Minibinder mutations against a Streptomyces hexosaminidase

The surface covered by this binder combined a few strands, the ends of two helices and several loops, with a mix of charged and hydrophobic side chains. It belonged to N-acetyl-beta-hexosaminidase from Streptomyces spectabilis, and the sequence used may be just one domain of the enzyme.

Target sequence: MDVHALRSALRASGVPDGYHWIEGVHEPVPTPPDFVYLRGDGQGAWEVGTYERGAWQPLARGLDEAEACRRMLRLLT

Starting minibinder, 79 residues: SLENIEELLRRFREYLRENPAAFENPAYAGSDVMEQLGVSAEDRALFMLFVRRYGKRYGSPEEMFEAFLRWLRARKARQ

Predicted structure:
Amino acid sequence: MDVHALRSALRASGVPDGYHWIEGVHEPVPTPPDFVYLRGDGQGAWEVGTYERGAWQPLARGLDEAEACRRMLRLLT
Amino acid sequence: SLENIEELLRRFREYLRENPAAFENPAYAGSDVMEQLGVSAEDRALFMLFVRRYGKRYGSPEEMFEAFLRWLRARKARQ
Repeated sequence: MDVHALRSALRASGVPDGYHWIEGVHEPVPTPPDFVYLRGDGQGAWEVGTYERGAWQPLARGLDEAEACRRMLRLLT
Repeated sequence: SLENIEELLRRFREYLRENPAAFENPAYAGSDVMEQLGVSAEDRALFMLFVRRYGKRYGSPEEMFEAFLRWLRARKARQ
């Protein structure tokens, strides 16, 4: 699963656009107050976490893309 | 652990009594109690989403937190 397939799966599952954020694919504007995010971790891997009131709180780092996508899908569905 | 839902609920009631302002932010109150009792960061994040989706359906923070804990236990049993 890649980030584009993840975006499609979340929408098909009825996850609101304001509940998730995917770097380079779905970055809602204005920034929602709270969401689950998937972004690059600065080391060539992926990070899944929560965003609350301006703070990025990692839940898992060092994931490959498929692992990160599966983790995010599990959290949101 | 989620096997002790009654202890989590007892601590949540105590937390609300000790921190009356917490009624305005029940998601944070529940997260604090769960952290104190060793609930994982991932499971605590699910509470944030639960409150956002369903929080208005409950008549009290205690009812909401109990509903969440039972839902989470059932979810983990499916995994």

All structures and binding effects here were computed, not measured. A script chose the mutations, and each design was compared with its parent sequence, the best one up to that point.

Design 1 changed binder Glu42 to Ala, Arg52 to Leu and Arg53 to Gln, all in helix 4. The starting binder could not be placed reliably on the target, so these residues had no known partners. The binding outlook was likely negative. The variant could not be placed either, leaving no contacts to explain the drop.

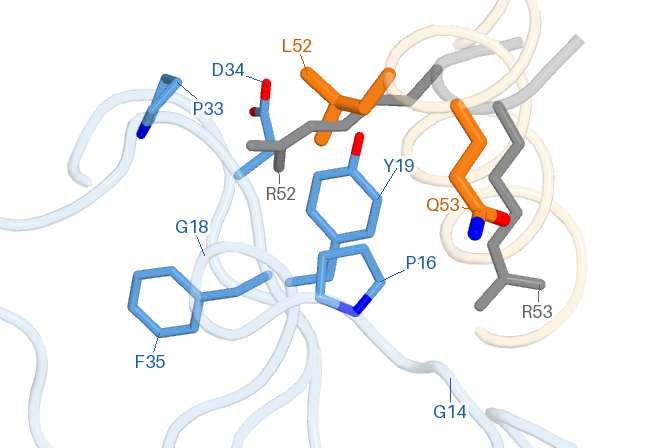
Binder Arg52 to Leu and Arg53 to Gln, with old side chains gray, new ones orange, and target residues including Gly14, Tyr19 and Asp34 blue. The close-ups each come from a single predicted structure, whose polar contacts are dashed; the text follows the consensus of the predictions, so the two can differ.

Design 2 changed binder Ala41 to Phe in helix 4, again with no known partner. The computed verdict was a loss. The placement stayed uncertain, so the cause was unclear, and the starting sequence remained the parent.

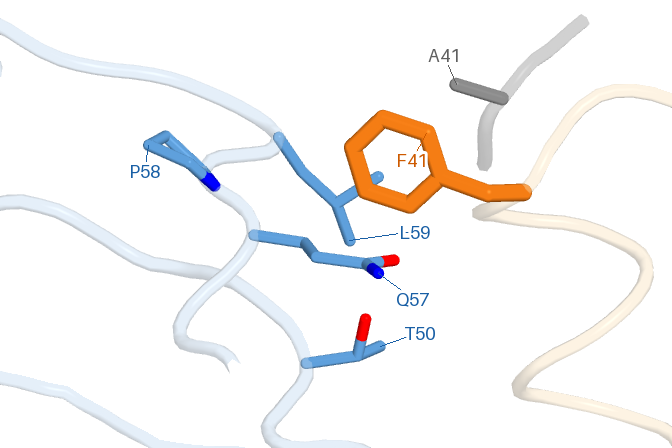
Binder Ala41 to Phe, near target Thr50, Gln57 and Leu59.

Design 3 changed binder Ala27 to Arg in helix 3, where the alanine had no assignable contacts. Given this mutation, binding was expected to improve. The binder now took a definite position, with Arg27 forming a salt bridge to target Asp34. A long, positive side chain probably anchored it to a carboxylate that alanine could not reach. This became the parent sequence.

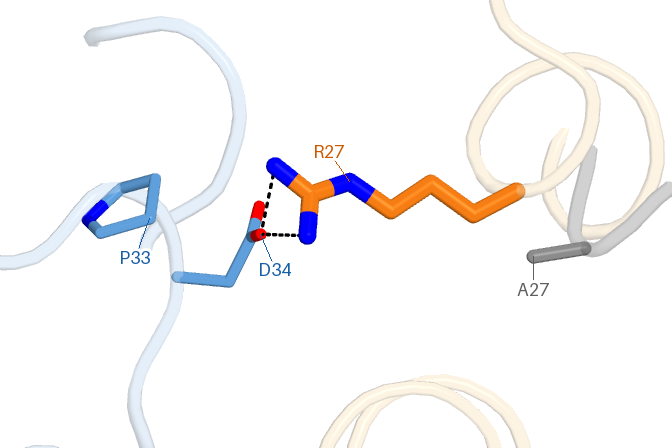
Binder Ala27 to Arg, beside target Pro33 and Asp34.

Design 4 changed binder Ala41 to Glu and Arg75 to Gln. Ala41 had grazed target Leu59, while Arg75, in helix 5, had hydrogen bonded to the backbone of target Arg74. This sequence was predicted to bind far more loosely, and its placement became unreliable. Either a charge beside leucine or a shorter hydrogen bond donor could have been responsible.

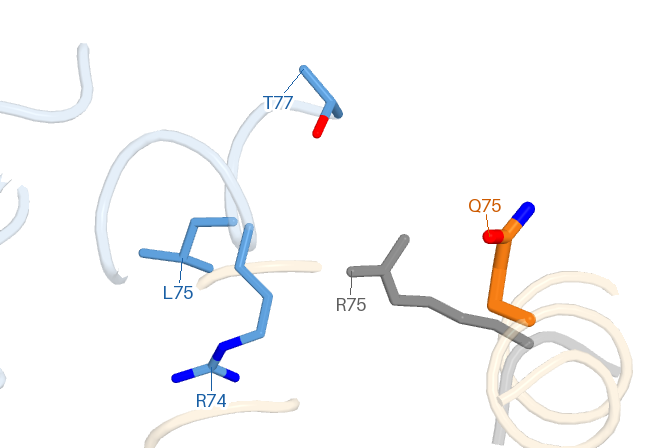
Binder Arg75 to Gln, overlaid on the earlier pose near target Arg74, Leu75 and Thr77.

Design 5 changed binder Arg27 to Tyr, Tyr28 to Asp and Met48 to Gln. Arg27 had paired with target Asp34, and Tyr28 had hydrogen bonded to that residue while resting against target Glu52 and Arg53. Met48, in helix 4, had covered target Asp34, Phe35 and Thr50. In predicted binding, this was a large step backward from the parent sequence. No dependable complex emerged, plausibly because the salt bridge was removed and a new acid faced an acidic patch.

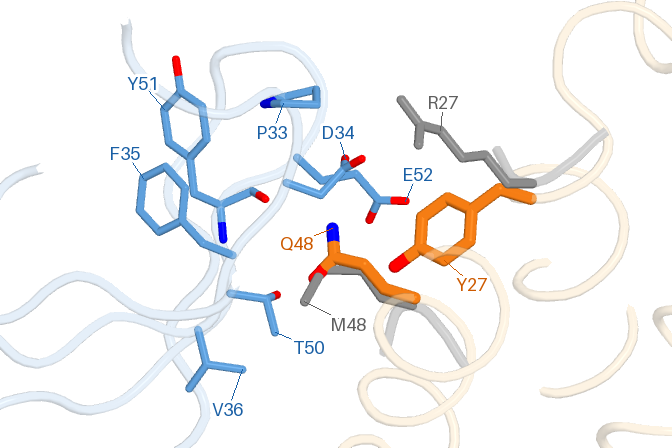
Binder Met48 to Gln and Arg27 to Tyr, overlaid on the earlier pose near target Asp34, Phe35 and Thr50.

Design 6 changed binder Ser31 to Tyr and Asp32 to Trp in helix 3. The serine had hydrogen bonded to target Glu52, and the aspartate had formed a salt bridge with target Arg53. For this variant, modelled affinity declined sharply. The binder lost its defined position, suggesting that bulky rings were poor substitutes for this small polar pair.

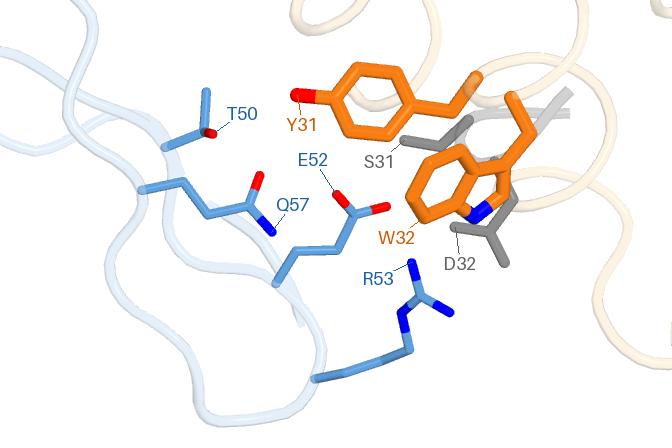
Binder Ser31 to Tyr and Asp32 to Trp, overlaid on the earlier pose near target Glu52 and Arg53.

Design 7 changed only binder Glu42 to Met, at a site that had leaned against target Leu75. The predicted binding outlook was strongly negative, with no trustworthy placement. Methionine usually suits a leucine neighbour, but target Arg71 and Arg74 were also close, so the negative charge may have mattered more than added hydrophobicity.

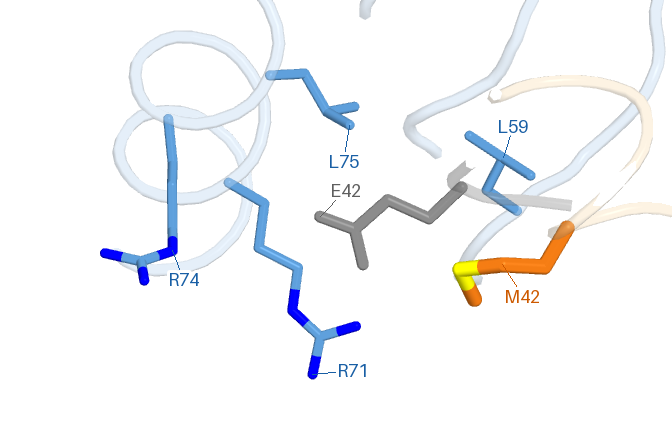
Binder Glu42 to Met, among target Leu59, Arg71, Arg74 and Leu75.

Design 8 changed binder Arg27 to Ser, Tyr28 to Arg and Glu35 to Lys, all in helix 3. The first two had held target Asp34, whereas Glu35 had no lasting partner. The computed verdict was a heavy loss, and the complex was poorly defined. An arginine one position along apparently could not replace the original arrangement, at least with Lys35 present.

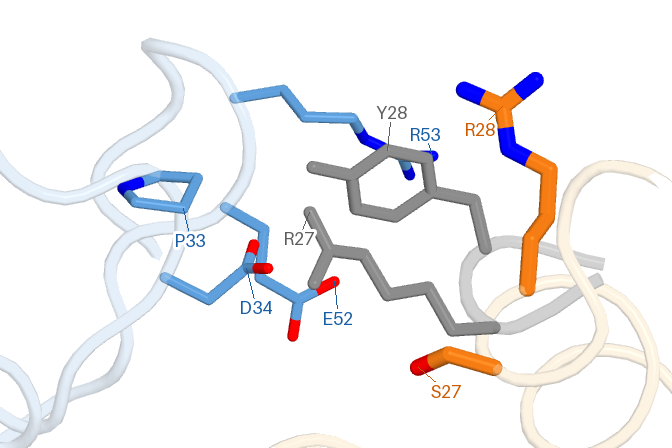
Binder Tyr28 to Arg and Arg27 to Ser, near target Asp34, Glu52 and Arg53.

Design 9 changed binder Ala45 to Pro, Leu49 to Tyr and Arg75 to Gln. In helix 4, Ala45 had brushed target Thr50 and Leu59, and Leu49 had sat against target Val36 and Leu76. Arg75 had bonded to the backbone of target Arg74. Given these mutations, binding was expected to be greatly diminished. No clear placement survived. Proline may have distorted the helix or tyrosine crowded its site, and the Arg75 bond may also have been missed.

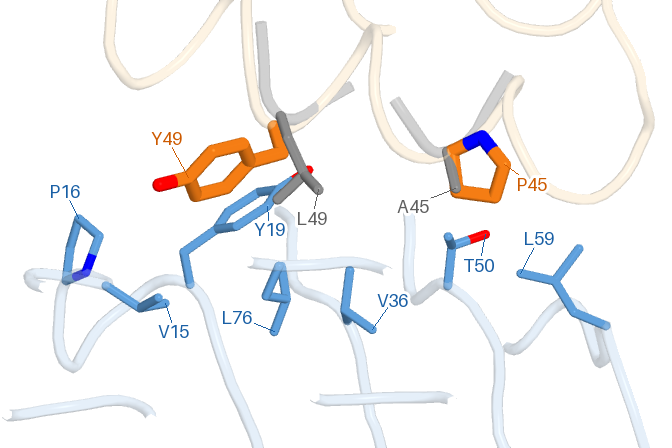
Binder Leu49 to Tyr and Ala45 to Pro, near target Tyr19, Val36, Leu59 and Leu76.

Design 10 changed binder Glu6 to Pro, Leu9 to Val and Arg52 to Gln. The first two, in helix 1, had no persistent target contact. Arg52 had hydrogen bonded to the backbone of target Gly18 and Asp34, and met target Tyr19 through packing and a backbone hydrogen bond. This sequence was predicted to bind far more tightly, and it became the parent with all three mutations.

Gln52 kept only the packing against target Tyr19. Binder Ala45 gained a backbone hydrogen bond to that tyrosine, binder Met48 settled against it, and binder Glu42 reached target Leu59. Meanwhile, Met48 left target Phe35, and binder Leu49 left target Val36 and Leu76. The shorter glutamine may have let helix 4 seat better around Tyr19, although the helix 1 mutations could also have contributed.

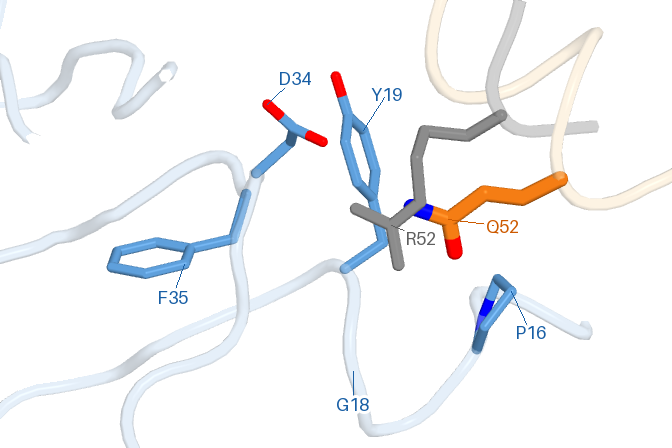
Binder Arg52 to Gln, beside target Gly18, Tyr19 and Asp34.

Design 11 changed binder Gln52 to Ala, Arg53 to Ile and Arg75 to Val. Gln52 had rested on target Tyr19. The arginines had hydrogen bonded to the target backbone, Arg53 at Ser13 and Gly14, and Arg75 at Arg74 and Leu75. In predicted binding, this fell far behind the parent sequence. The placement became uncertain, perhaps because none of the new side chains could donate a hydrogen bond.

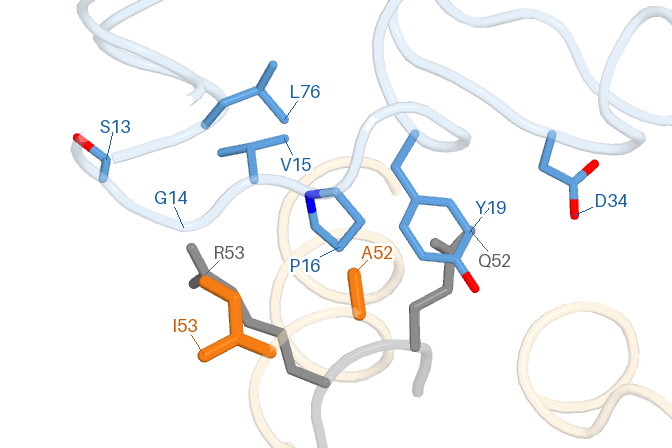
Binder Gln52 to Ala and Arg53 to Ile, near target Ser13, Gly14 and Tyr19.

Design 12 changed binder Ser31 to Gln and Gln52 to Arg. Ser31 had hydrogen bonded to target Glu52, and Gln52 had lain against target Tyr19. Modelled affinity for this variant declined steeply. Gln31 merely touched Glu52. Arg52 recovered its earlier bonds and added a salt bridge to target Asp34, but binder Tyr28 lost Asp34 and binder Glu42 lost target Leu59. The arginine may have competed with Tyr28, gaining local contacts at the expense of the wider interface.

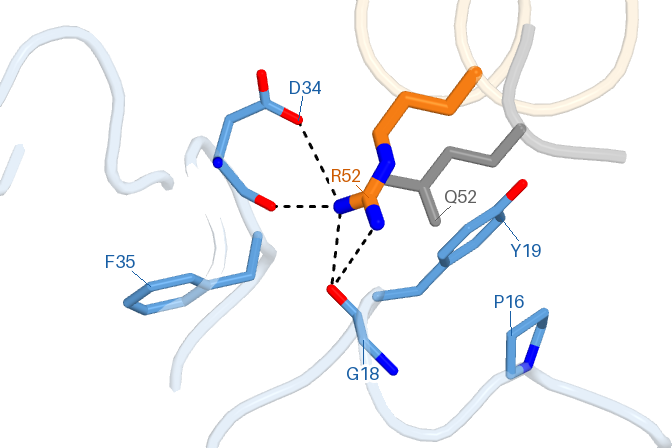
Binder Gln52 to Arg, beside target Gly18, Tyr19 and Asp34.

Design 13 changed binder Ala41 to Val and Leu49 to Met. Ala41 had skimmed target Thr50 and Leu59, and Leu49 had pressed against target Tyr19. The binding outlook was likely negative. Val41 packed against Leu59, and Met49 reached target Val15, Tyr19 and Leu76, so the contacts did not explain the loss. Valine's weak preference for helices was one possible cause.

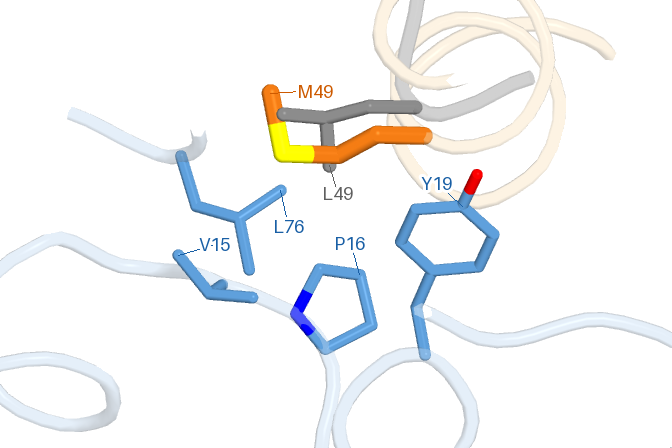
Binder Leu49 to Met, among target Val15, Pro16, Tyr19 and Leu76.

Design 14 changed binder Phe23 to Arg in helix 2 and Arg73 to Lys in helix 5. Neither old residue had consistently touched the target. The computed verdict was a gain, and both mutations passed into the parent sequence. The new residues made no lasting target contact either, so any benefit was presumably indirect, perhaps through the binder's fold or its added positive charge.

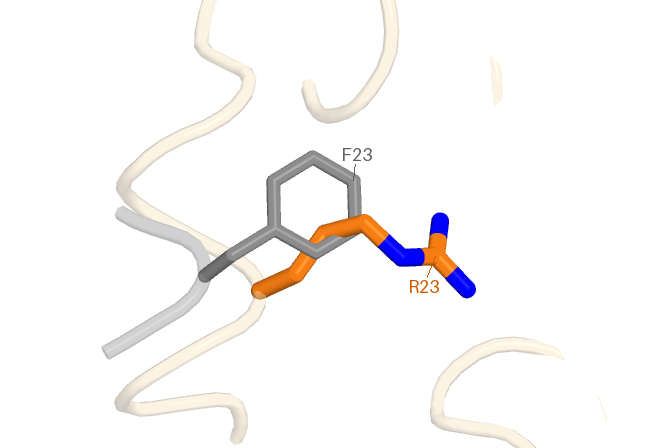
Binder Phe23 to Arg, with no target residue close enough to draw.

Design 15 changed binder Gln52 to Arg and Arg53 to Glu. The glutamine had contacted target Tyr19, and the arginine the backbone of target Ser13 and Gly14. Given this pair, much weaker binding was expected. Arg52 bonded to the backbone of target Gly18 and Asp34, but Glu53, a poor partner for backbone carbonyls, only grazed Tyr19. Binder Ser31 and Ala45 lost their hydrogen bonds, and binder Glu42 again left target Leu59. Either mutation could have unsettled the interface.

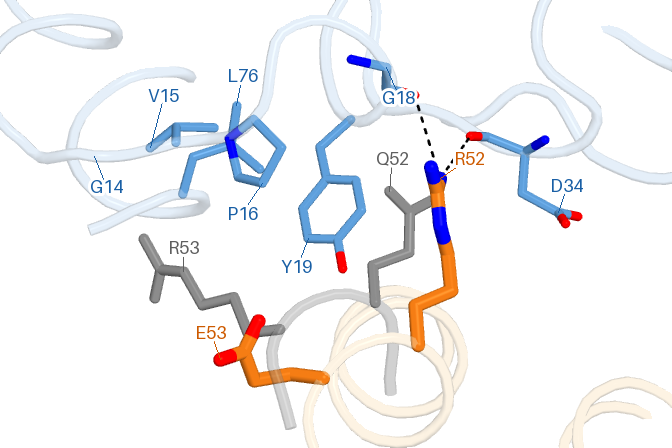
Binder Gln52 to Arg and Arg53 to Glu, near target Gly14, Gly18, Tyr19 and Asp34.

Design 16 changed binder Arg11 to Ala and Ala41 to Pro. Arg11, in helix 1, had no regular target partner, and Ala41 had lightly met target Thr50 and Leu59. This sequence was predicted to bind about as tightly as the parent, which was retained. Pro41 rested on Leu59 and was probably tolerated because proline fits near the start of a helix.

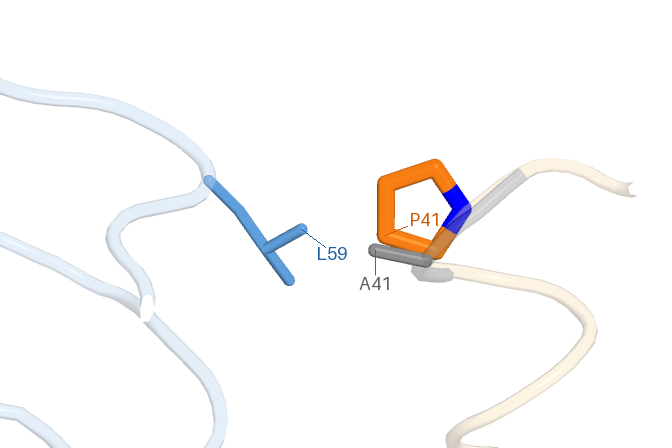
Binder Ala41 to Pro, beside target Leu59.

Design 17 changed binder Glu42 to Pro and Met48 to Gln. Glu42 had lain against target Leu59 and Leu75 and formed a salt bridge with target Arg71. Met48 had covered target Tyr19, Asp34 and Glu52. In predicted binding, this was a major step backward. The binder could no longer be placed with confidence, plausibly from losing the charge pair, the methionine's packing, or both.

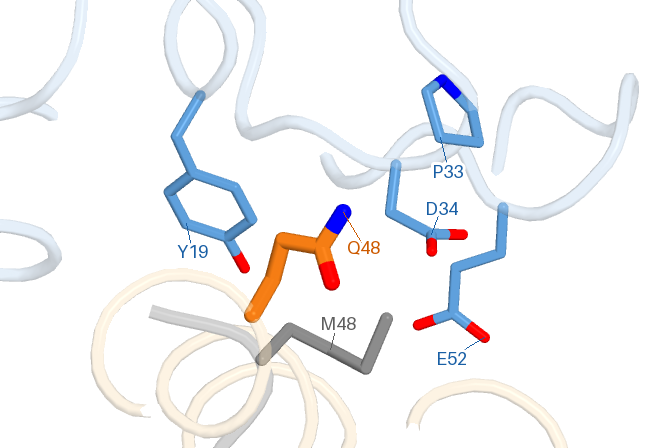
Binder Met48 to Gln, near target Tyr19, Asp34 and Glu52.

Design 18 changed binder Ala41 to Pro, Glu42 to Met and Val51 to Ser in helix 4. Ala41 had brushed target Thr50 and Leu59, Glu42 had engaged target Leu59, Arg71 and Leu75, and Val51 had no stable target contact. For this variant, modelled affinity declined. Pro41 grazed Leu59, and Met42 kept only its Leu59 contact. The binder shifted, drawing its Ala45, Met48 and Leu49 off target Tyr19, with Ala45 moving onto Leu59 and Met48 onto target Phe35 and Thr50. Losing the Arg71 salt bridge may have allowed the slide.

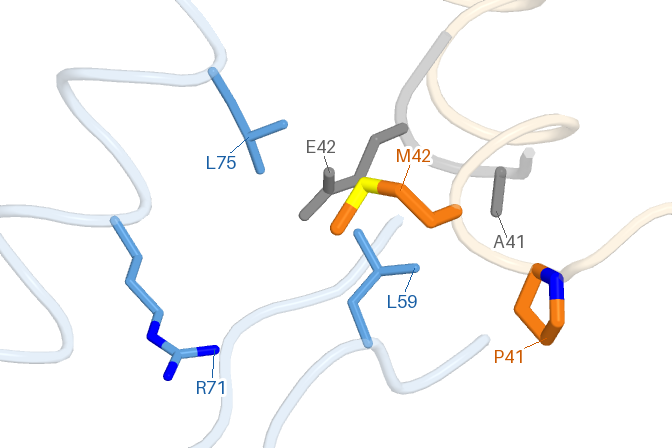
Binder Glu42 to Met and Ala41 to Pro, near target Leu59, Arg71 and Leu75.

The best overall was design 14, with a confidently modelled interface and far better predicted binding than the start. It carried Glu6 to Pro, Leu9 to Val, Phe23 to Arg, Ala27 to Arg, Arg52 to Gln and Arg73 to Lys.

Final sequence: SLENIPELVRRFREYLRENPAARENPRYAGSDVMEQLGVSAEDRALFMLFVQRYGKRYGSPEEMFEAFLRWLKARKARQ

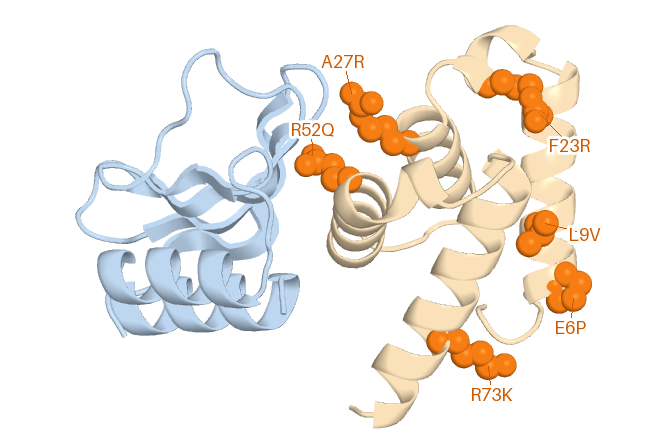
The whole final complex, with the target pale blue, the binder pale orange and side chains that differ from the start as orange spheres.

The predictions favored a helix 3 that matched the target's charged patch: binder Arg27 and Tyr28 on target Asp34, a small hydrogen bonding Ser31 for target Glu52, and an acidic Asp32 for target Arg53. Of these, only Arg27 was tested alone.

On helix 4 they favored an acid at binder position 42, beside target Arg71, and a close fit around target Tyr19 from the binder's small Ala45, hydrophobic Met48 and Leu49, and neutral Gln52. Binder Leu46, never mutated, covered target Leu75, while binder Arg53 and Arg75 supplied long hydrogen bond donors to the target backbone.

The predictions disfavored methionine at binder position 42 and, in the starting sequence, phenylalanine at 41. With less certainty, because the mutations came in groups, they also disfavored bulky rings at 31 and 32, proline at 45, glutamine at 48, a return to arginine at 52, and replacement of the binder's Tyr28 or its arginines at 27, 53 and 75.